The target was a pyridoxamine 5'-phosphate oxidase family protein from an unclassified Streptomyces.

Target sequence: MSRATVELPAGTRAFLTSPRTATLTTLRPDGTPHVTPVHFTFDATTGLVRVTTRAAARKARNVSAGGPAARVALCQADGFRWVTLEGRAAVTDDPACLAEAVRRYTARYRTAPPTPLDLVVVEIAVDRVLSLNL

Starting antibody Fv, numbered sequentially along each chain: VH: QVQLQQSGSEMARPGASVKLPCKASGDSFFFHVLHWVKQRHGHGPEWIGNIKPYTGIVNYAEKFKNKVTLTVDRSSRTVYMHLSRLTSEDSAVYYCTRKFGFRPITYWGQGTSLTVSS VL: DILMTQTPLSLPVSLGDQASISCRSSQNLQGLIGTKRLEWYLQRPGQSPKLLIYKVLLRESGVPDRFSGSGSGTDFTLKISRVEAEDLGIYYCFQRQTKPNTFGGGTKLEIK

A model of the two together, with the target as the first chain:
């Protein structure tokens, strides 16, 4: 069975591997935007972005409230170079999913993420990519 | 609530193979791990394994890894459990189930009753 | 593999009684992330299992407050404060912290 993947130019893939902070935009239940800095990982093989957070965090609650079709956007910028990854998102606390998110975070940022007892992962299935100067 | 749809009954001969579907409604199907459970008549349930449909990653209990293969058809939003080299010990009800997000709202399919007999 | 041992195997009760069902894991369920994925299910005849309790002590949506879960270490308990007719069936504990995930052997709650 074939799986949809996001095909990215080599420059864009390289930019996404550097350990930078990005912004994540989610929508509150009233439709207004919430934007905060996040650490993230991107798996080019599956097109999946992972953001670890607390279940109580606004970004997690916004994604949960949006239901199965919640759309989000993540933007990593460095001066005039930037990429925005857009997709549908969901929140999970499955132990295997949490372990994978922690492993990938540690590899990218060279330190373990915070792991509170209410740790969750926002998973984003990227279906649209916008970029400039990469 | 959106349900997991399974076939009701399947019959097969010893030595054959069978493919049991589990179809989900809704777009969240891909994010949530889907589990399979075997329950023989008069016995407790046994966890067979799971699949994450978006990534295709599977895990099997050791007892089942040479009997079962889990696959996903993304276009039809269906997970299949393939059972091979059937024997009478494979006669059971097979459930698919998934958990919704970080809240453990669990949806169970109605189960597929598989009968293996000559 | 983590063995989940339930006692008793059968629990005859009268309506209105308190019922208590035990589940013991062969090893600690604490994993890398720390939260125990220990669940309780009720299976009525001819039906699929229904989730009652998750993460040891939390009630699933729609589950009456007469059901409560507790436990620590390897010992877990489901209590029903006042048994009603719809509570009859077989109760299973289930751990999904460690692969392979495993069910307990079941406790049948039945009327005397």
């Amino acid at each position: 069975m074939s799986r949809a993947t996001v095909e990215l130019p080599a420059g864009t893939r390289a930019f996404l591997t550097s350990p930078r902070t990005a912004t994540l935009t989610t929508l509150r239940p009233d439709g207004t935007p919430h934007v905060t800095p996040v650490h993230f990982t991107f798996d080019a093989t599956t097109g999946l972005v992972r953001v670890t957070t607390r279940a109580a965090a606004r970004k997690a609650r916004n994604v949960s409230a949006g239901g199965p079709a919640a759309r989000v956007a993540l933007c990593q910028a460095d001066g005039f170079r930037w990429v925005t990854l857009e997709g549908r998102a969901a929140v999970t606390d499955d132990p295997a999913c949490l372990a994978e998110a922690v492993r990938r975070y540690t590899a990218r940022y060279r330190t373990a993420p915070p792991t509170p007892l209410d740790l969750v992962v926002v998973e984003i299935a990227v279906d649209r990519v916008l970029s400039l100067n990469l | 609530q959106v349900q997991l749809q399974q076939s009701g009954s399947e019959m097969a001969r010893p030595g054959a193979s069978v493919k049991l579907p589990c179809k989900a409604s809704g777009d969240s199907f891909f994010f949530h791990v889907l589990h399979w459970v075997k329950q023989r008549h008069g016995h407790g349930p046994e966890w067979i394994g799971n699949i994450k449909p978006y990534t295709g990653i599977v895990n099997y209990a050791e007892k089942f890894k040479n009997k079962v293969t889990l696959t996903v058809d993304r276009s039809s939003r269906t997970v299949y459990m393939h059972l091979s080299r059937l024997t009478s010990e494979d006669s059971a009800v097979y459930y698919c189930t998934r958990k919704f997000g970080f809240r453990p709202i669990t949806y169970w399919g109605q189960g597929t009753s598989l009968t293996v007999s000559s | 593999d983590i063995l989940m041992t339930q006692t008793p195997l059968s629990l005859p009760v009268s309506l209105g009684d308190q019922a208590s069902i035990s589940c013991r894991s062969s090893q600690n369920l604490q994993g890398l992330i720390g939260t125990k994925r220990l669940e309780w299910y009720l299976q009525r005849p001819g039906q699929s299992p229904k989730l009652l309790i998750y993460k040891v002590l939390l009630r699933e949506s729609g589950v009456p407050d007469r059901f409560s879960g507790s436990g620590s270490g390897t010992d877990f308990t489901l209590k029903i404060s006042r048994v009603e007719a719809e509570d009859l069936g077989i109760y299973y504990c289930f751990q999904r912290q460690t692969k392979p995930n495993t069910f307990g052997g079941g406790t049948k709650l039945e009327i005397k």

All structures and binding outcomes here were predicted by computation, not measured.

## Design 1: heavy-chain 32 and 54

The first design combined heavy-chain H32->Y in CDR-H1 with Y54->Q in CDR-H2. H32 grazed target V91, while Y54 hydrogen-bonded to the backbone of target T46 and packed against T46, L48 and A125.

Predicted recognition of the target was far poorer than in the starting design, which remained the current lead. No reliable pose emerged. Polar glutamine may have suited the L48 and A125 surface badly, or tyrosine may have crowded position 32.

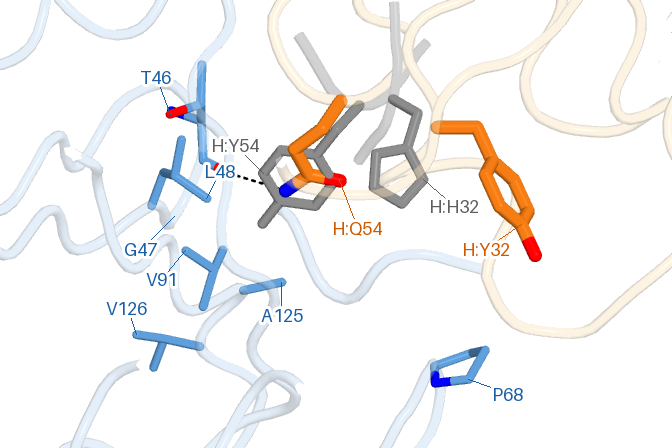
Heavy-chain Y54->Q and H32->Y near target T46, L48, V91 and A125, with old side chains gray, new ones orange and target residues blue. Dashes in these pictures mark polar contacts in a single prediction; the text follows the consensus of the predictions, so the two can differ.

## Design 2: light-chain 37 and 55

Light-chain R37->H in CDR-L1 was paired with K55->N in CDR-L2. R37 hydrogen-bonded to the backbone of target D93 and lay against P95; K55 formed a salt bridge with D93.

Computed against the current lead, the outcome was strongly negative for binding. The complex could not be modelled with confidence, plausibly because two long, positive side chains had been withdrawn from an acidic site.

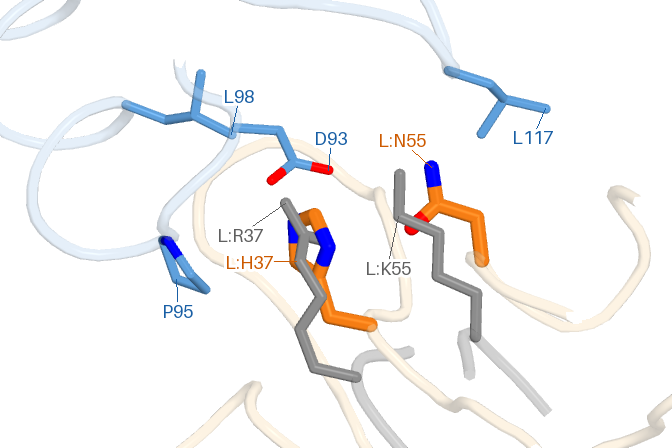
Light-chain R37->H and K55->N near target D93 and P95.

## Design 3: heavy-chain 27 and 54

The substitutions were heavy-chain D27->Y in CDR-H1 and Y54->I. D27 only brushed target P68 and R88, whereas Y54 engaged target T46, L48 and A125.

Grafting these onto the current lead improved its predicted grip, and this design became the lead. Y27 packed against target R88, and heavy-chain R74 reached target S2. I54 touched target L48 and A125 only lightly, so the tyrosine's hydrogen bond appeared dispensable. Neither substitution could be credited alone.

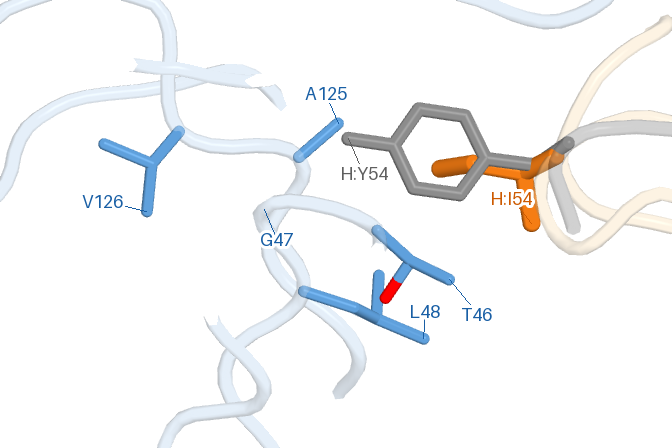
Heavy-chain Y54->I near target T46, L48 and A125.

## Design 4: heavy-chain 32 and 52

Heavy-chain H32->L accompanied K52->I in CDR-H2. H32 lay at the edge of target A90 and V91, and K52 rested on target C97 while forming a salt bridge with E123.

With this pair, the modelled association deteriorated sharply, leaving no dependable pose. Isoleucine could not balance the charge of E123, a likely cost, although L32 may also have contributed.

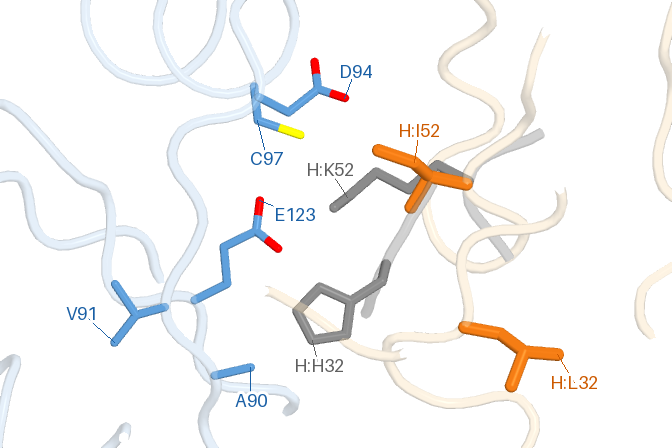
Heavy-chain K52->I and H32->L near target A90, V91, C97 and E123.

## Design 5: light-chain 33 and 35

Light-chain I33->R and T35->L both fell in CDR-L1. I33 packed against target V102 and T115, and T35 grazed target L117.

In this variant, predicted recognition was much poorer than in the current lead, and the binder's placement was uncertain. Arginine brought a charge to a largely nonpolar patch, which probably mattered, but the effect of L35 could not be separated.

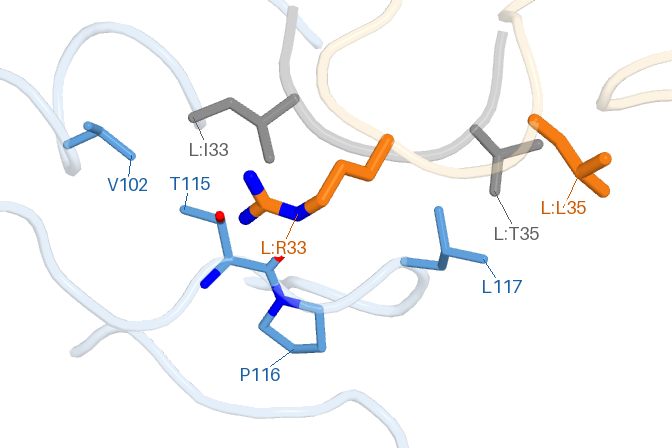
Light-chain I33->R and T35->L, overlaid on the earlier pose, near target V102, T115 and L117.

## Design 6: heavy-chain 27 and light-chain 35

Heavy-chain Y27->N was combined with light-chain T35->K. Y27 lay against target R88, while T35 made marginal contact with target L117.

The computed outcome was negative for binding relative to the current lead. N27 scarcely reached R88, K35 found no stable partner, and the binder shifted. Heavy-chain N59 gained a hydrogen bond to target D94, but light-chain R37 lost its bond to the target D93 backbone, among other exchanges. The new contacts apparently did not repay the losses.

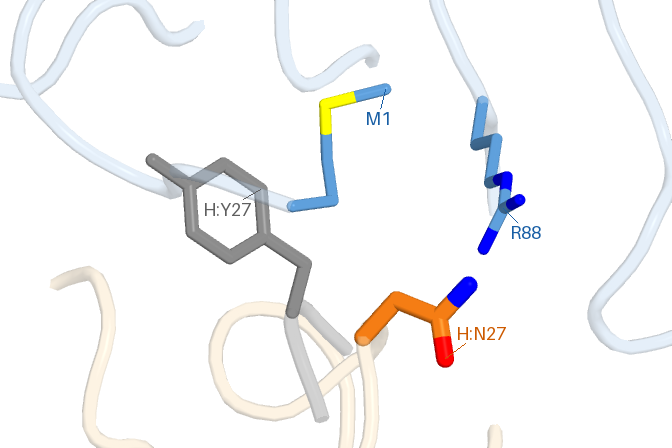
Heavy-chain Y27->N near target M1 and R88, with the earlier binder overlaid on the new pose.

## Design 7: heavy-chain 101 and light-chain 35

This design introduced heavy-chain G101->V in CDR-H3 and light-chain T35->V. G101 barely met target V91 and D93, and T35 skimmed target L117.

Adding both valines tightened the predicted grip, making this the current lead. V101 packed against target V91, T92, D93 and V120, apparently taking over the D93 and V120 contacts from heavy-chain F102. V35 settled on target L117, and light-chain L32 gained target L98 and V102. Valine plausibly filled space left empty by glycine and, by replacing threonine's hydroxyl with a methyl group, better matched a leucine neighbor.

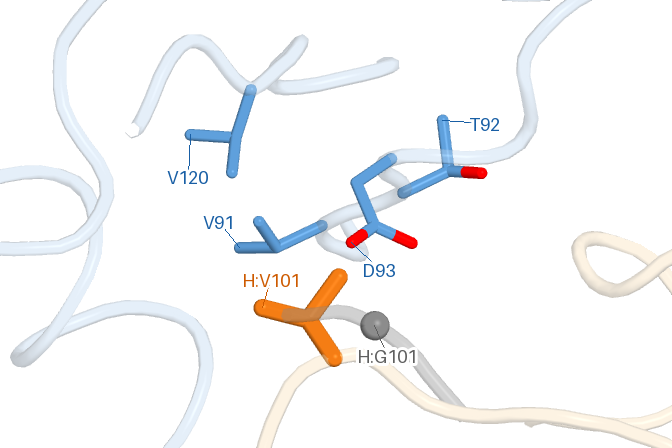
Heavy-chain G101->V near target V91, T92, D93 and V120.

## Design 8: heavy-chain 31 and 102

Heavy-chain F31->L in CDR-H1 was joined by F102->W in CDR-H3. F31 covered target R88, A89, A90, E123 and A125, and F102 packed against target S64 and V91.

With these substitutions, predicted association fell steeply. L31 lost target R88, and W102 kept only target S64. Leucine was probably too small to span the strand surface, while tryptophan may have been too bulky to sit against V91.

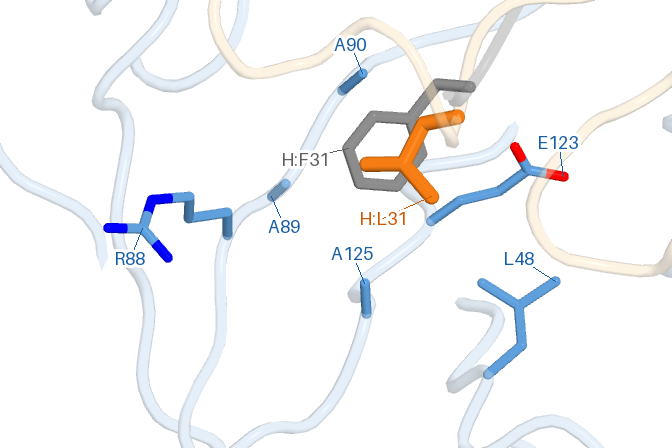
Heavy-chain F31->L near target R88, A89, A90, E123 and A125.

## Design 9: heavy-chain 54 and 102

Next came heavy-chain I54->T and F102->L. I54 by now packed against target L48 and A125, and F102 against target S64 and V91.

Recognition was predicted to be far poorer than in the current lead, with no trustworthy pose. Both substitutions reduced nonpolar surface, and their combined cost may have been too great.

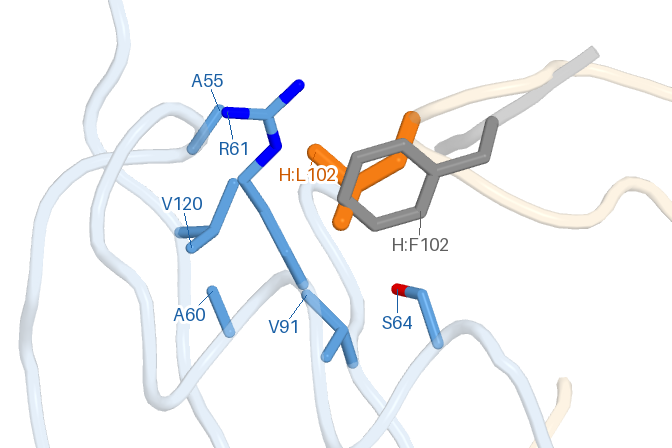
Heavy-chain F102->L near target A55, A60, S64 and V91.

## Design 10: heavy-chain 102 and light-chain 37

Heavy-chain F102->N was paired with light-chain R37->V. F102 contacted target S64 and V91. R37 held target D93 through packing, a backbone hydrogen bond and a salt bridge, and also touched P95.

Computed against the current lead, the result was unfavorable for binding. N102 hydrogen-bonded to S64 but lost V91, and V37 retained only P95. The new hydrogen bond seemed insufficient to replace the ring's packing and the hold on D93.

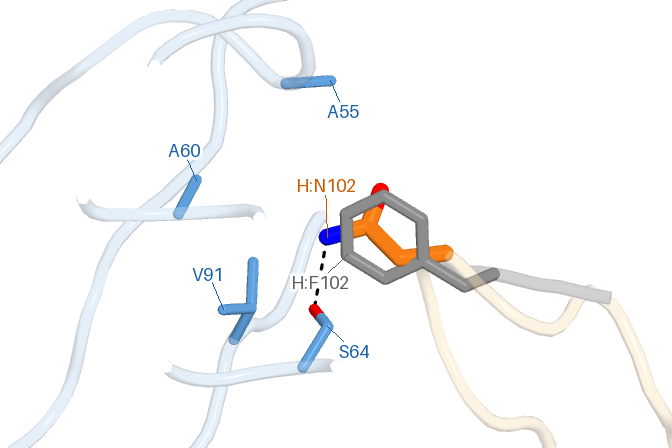
Heavy-chain F102->N near target S64 and V91.

## Design 11: heavy-chain 27 and light-chain 33

Heavy-chain Y27->D restored the starting residue, alongside light-chain I33->F. Y27 rested on target P68 and R88, and I33 on target T115, L117 and L119.

Grafting this pair onto the current lead strengthened its modelled grip, and both were carried forward. D27 kept the packing and added a salt bridge to R88. F33 spread across target L98, V102, T115 and L119, although light-chain R37 lost its salt bridge to target D93. Charge pairing and broader hydrophobic coverage could each have helped.

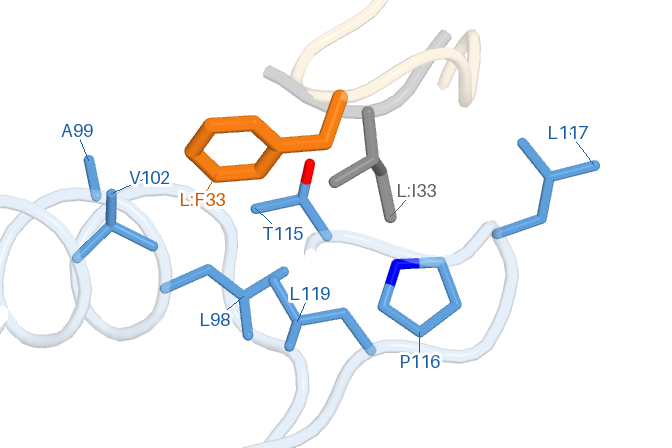
Light-chain I33->F near target L98, V102, T115 and L119.

## Design 12: heavy-chain 31 and 52

The substitutions were heavy-chain F31->Y and K52->R. F31 lay across target R88 to A90, E123 and A125, while K52 touched target C97 and paired with E123.

With these conservative changes, predicted association deteriorated greatly, and no convincing pose remained. Both residues bordered E123, where there may have been little room for an added hydroxyl or a broader charged group.

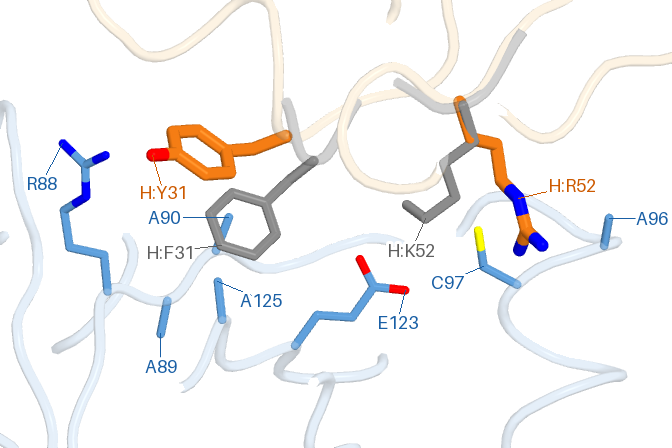
Heavy-chain F31->Y and K52->R, overlaid on the earlier pose, near target R88, A90, C97 and E123.

## Design 13: heavy-chain 52 and 102

Heavy-chain K52->Y was combined with F102->Q. K52 contacted target C97 and E123, and F102 contacted target S64 and V91.

This variant's predicted recognition fell far below that of the current lead, and its pose was unresolved. Losing both the charge opposite E123 and the ring against V91 was a plausible cause.

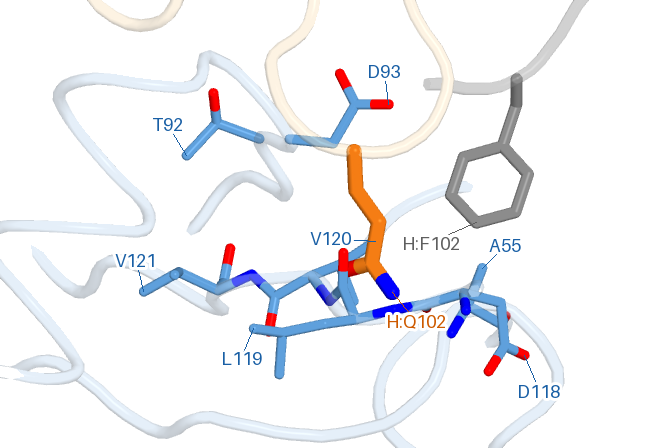
Heavy-chain F102->Q, overlaid on the earlier pose, near target A55, T92, D93 and V120.

## Design 14: heavy-chain 102 and light-chain 33

Heavy-chain F102->Y and light-chain F33->Y each added a hydroxyl. F102 lay on target S64 and V91, and F33 on target L98, V102, T115 and L119.

The computed outcome was negative for binding. Y102 exchanged target V91 for A65, Y33 lost target L98, and heavy-chain V101 lost target V120. The polar groups may have nudged the rings away from their hydrophobic partners.

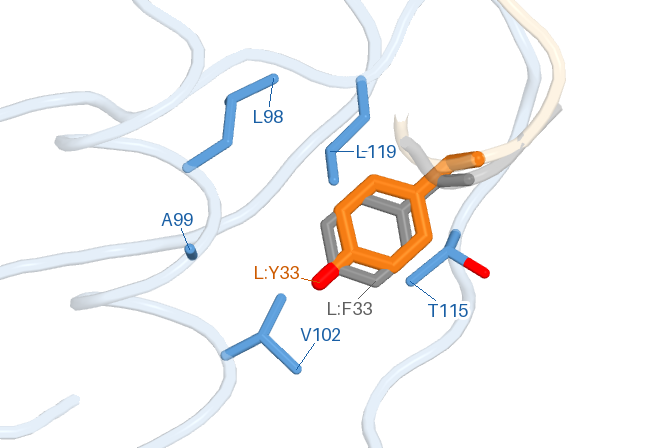
Light-chain F33->Y near target L98, V102, T115 and L119.

## Design 15: heavy-chain 31 and 35

Heavy-chain F31->Y was paired with H35->R, both in CDR-H1. F31 covered the target strands around A89 and E123; H35 had no lasting target contact.

Placing these on the current lead was predicted to loosen its grip severely, and no reliable pose was found. This second setback involving Y31 cast suspicion on the hydroxyl, though R35 could have disturbed the antibody's own packing.

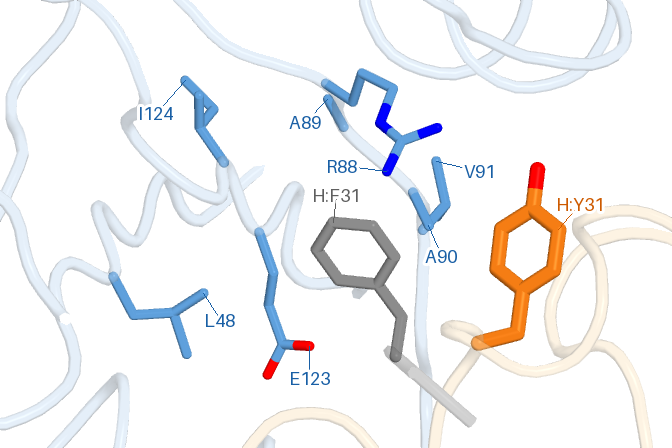
Heavy-chain F31->Y, overlaid on the earlier pose, near target R88, A89, A90 and E123.

## Design 16: heavy-chain 101 and light-chain 33

Heavy-chain V101->R accompanied light-chain F33->Y. V101 nestled among target V91, T92, D93 and V120, while F33 covered target L98, V102, T115 and L119.

With this pair, modelled association weakened drastically, without a credible pose. Because Y33 had still allowed a pose in design 14, arginine was the likelier cause, perhaps too long for the space valine filled.

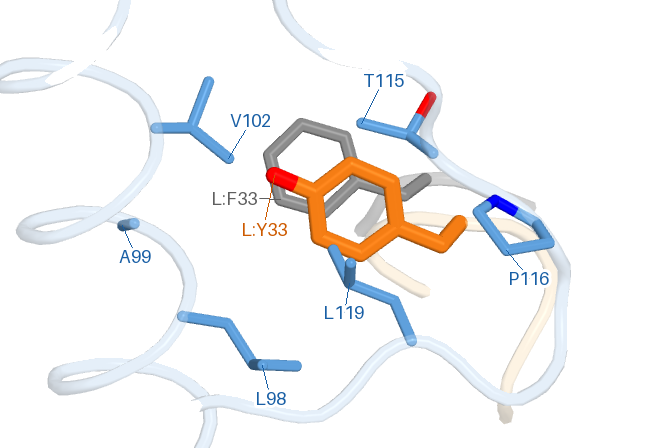
Light-chain F33->Y near target L98, V102, T115 and L119.

## Design 17: heavy-chain 102 and light-chain 37

Heavy-chain F102->L was combined with light-chain R37->N. F102 packed against target S64 and V91; R37 bonded to the target D93 backbone and lay on P95.

Predicted recognition was much poorer than in the current lead. L102 kept both contacts and added target A55 and A60, but N37 lost D93 and only grazed P95. Heavy-chain V101 also lost target V120, and light-chain L32 lost target P95. Removing the arginine probably contributed, although leucine's wider contacts did not establish that it was harmless.

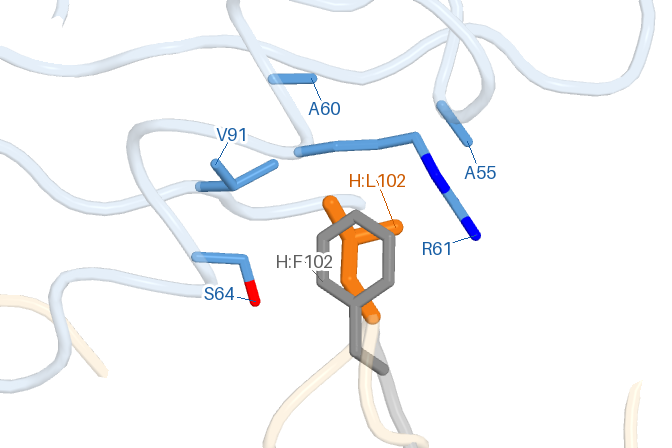
Heavy-chain F102->L near target A55, A60, S64 and V91.

## The final design and the target's preferences

Design 11 was the best overall, with a confidently modelled interface and predicted binding far better than at the start. It retained heavy-chain Y54->I and G101->V and light-chain I33->F and T35->V.

Final sequence: VH: QVQLQQSGSEMARPGASVKLPCKASGDSFFFHVLHWVKQRHGHGPEWIGNIKPITGIVNYAEKFKNKVTLTVDRSSRTVYMHLSRLTSEDSAVYYCTRKFVFRPITYWGQGTSLTVSS VL: DILMTQTPLSLPVSLGDQASISCRSSQNLQGLFGVKRLEWYLQRPGQSPKLLIYKVLLRESGVPDRFSGSGSGTDFTLKISRVEAEDLGIYYCFQRQTKPNTFGGGTKLEIK

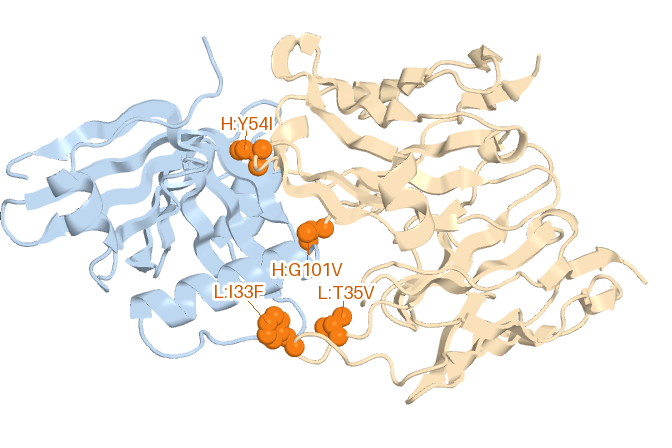
The whole final complex, with the target pale blue, the binder pale orange and side chains that differ from the start as orange spheres.

Because substitutions came in pairs, preferences at single positions remained inferences. The predictions favored phenylalanine at heavy-chain 31 over the target strands at R88 to A90, at heavy-chain 102 against target S64 and V91, and at light-chain 33 on the target patch of L98, V102 and L119. They favored branched, nonpolar side chains at heavy-chain 54 (isoleucine, facing target L48 and A125), heavy-chain 101 (valine, facing target V91 and V120) and light-chain 35 (valine, facing target L117).

Around this packing, they favored complementary charges: heavy-chain D27 opposite target R88, heavy-chain K52 opposite target E123, and light-chain R37 and K55 at target D93. They disfavored designs that replaced those basic residues, altered the three phenylalanines even to tyrosine, or put long, charged side chains at heavy-chain 101 or light-chain 33 and 35.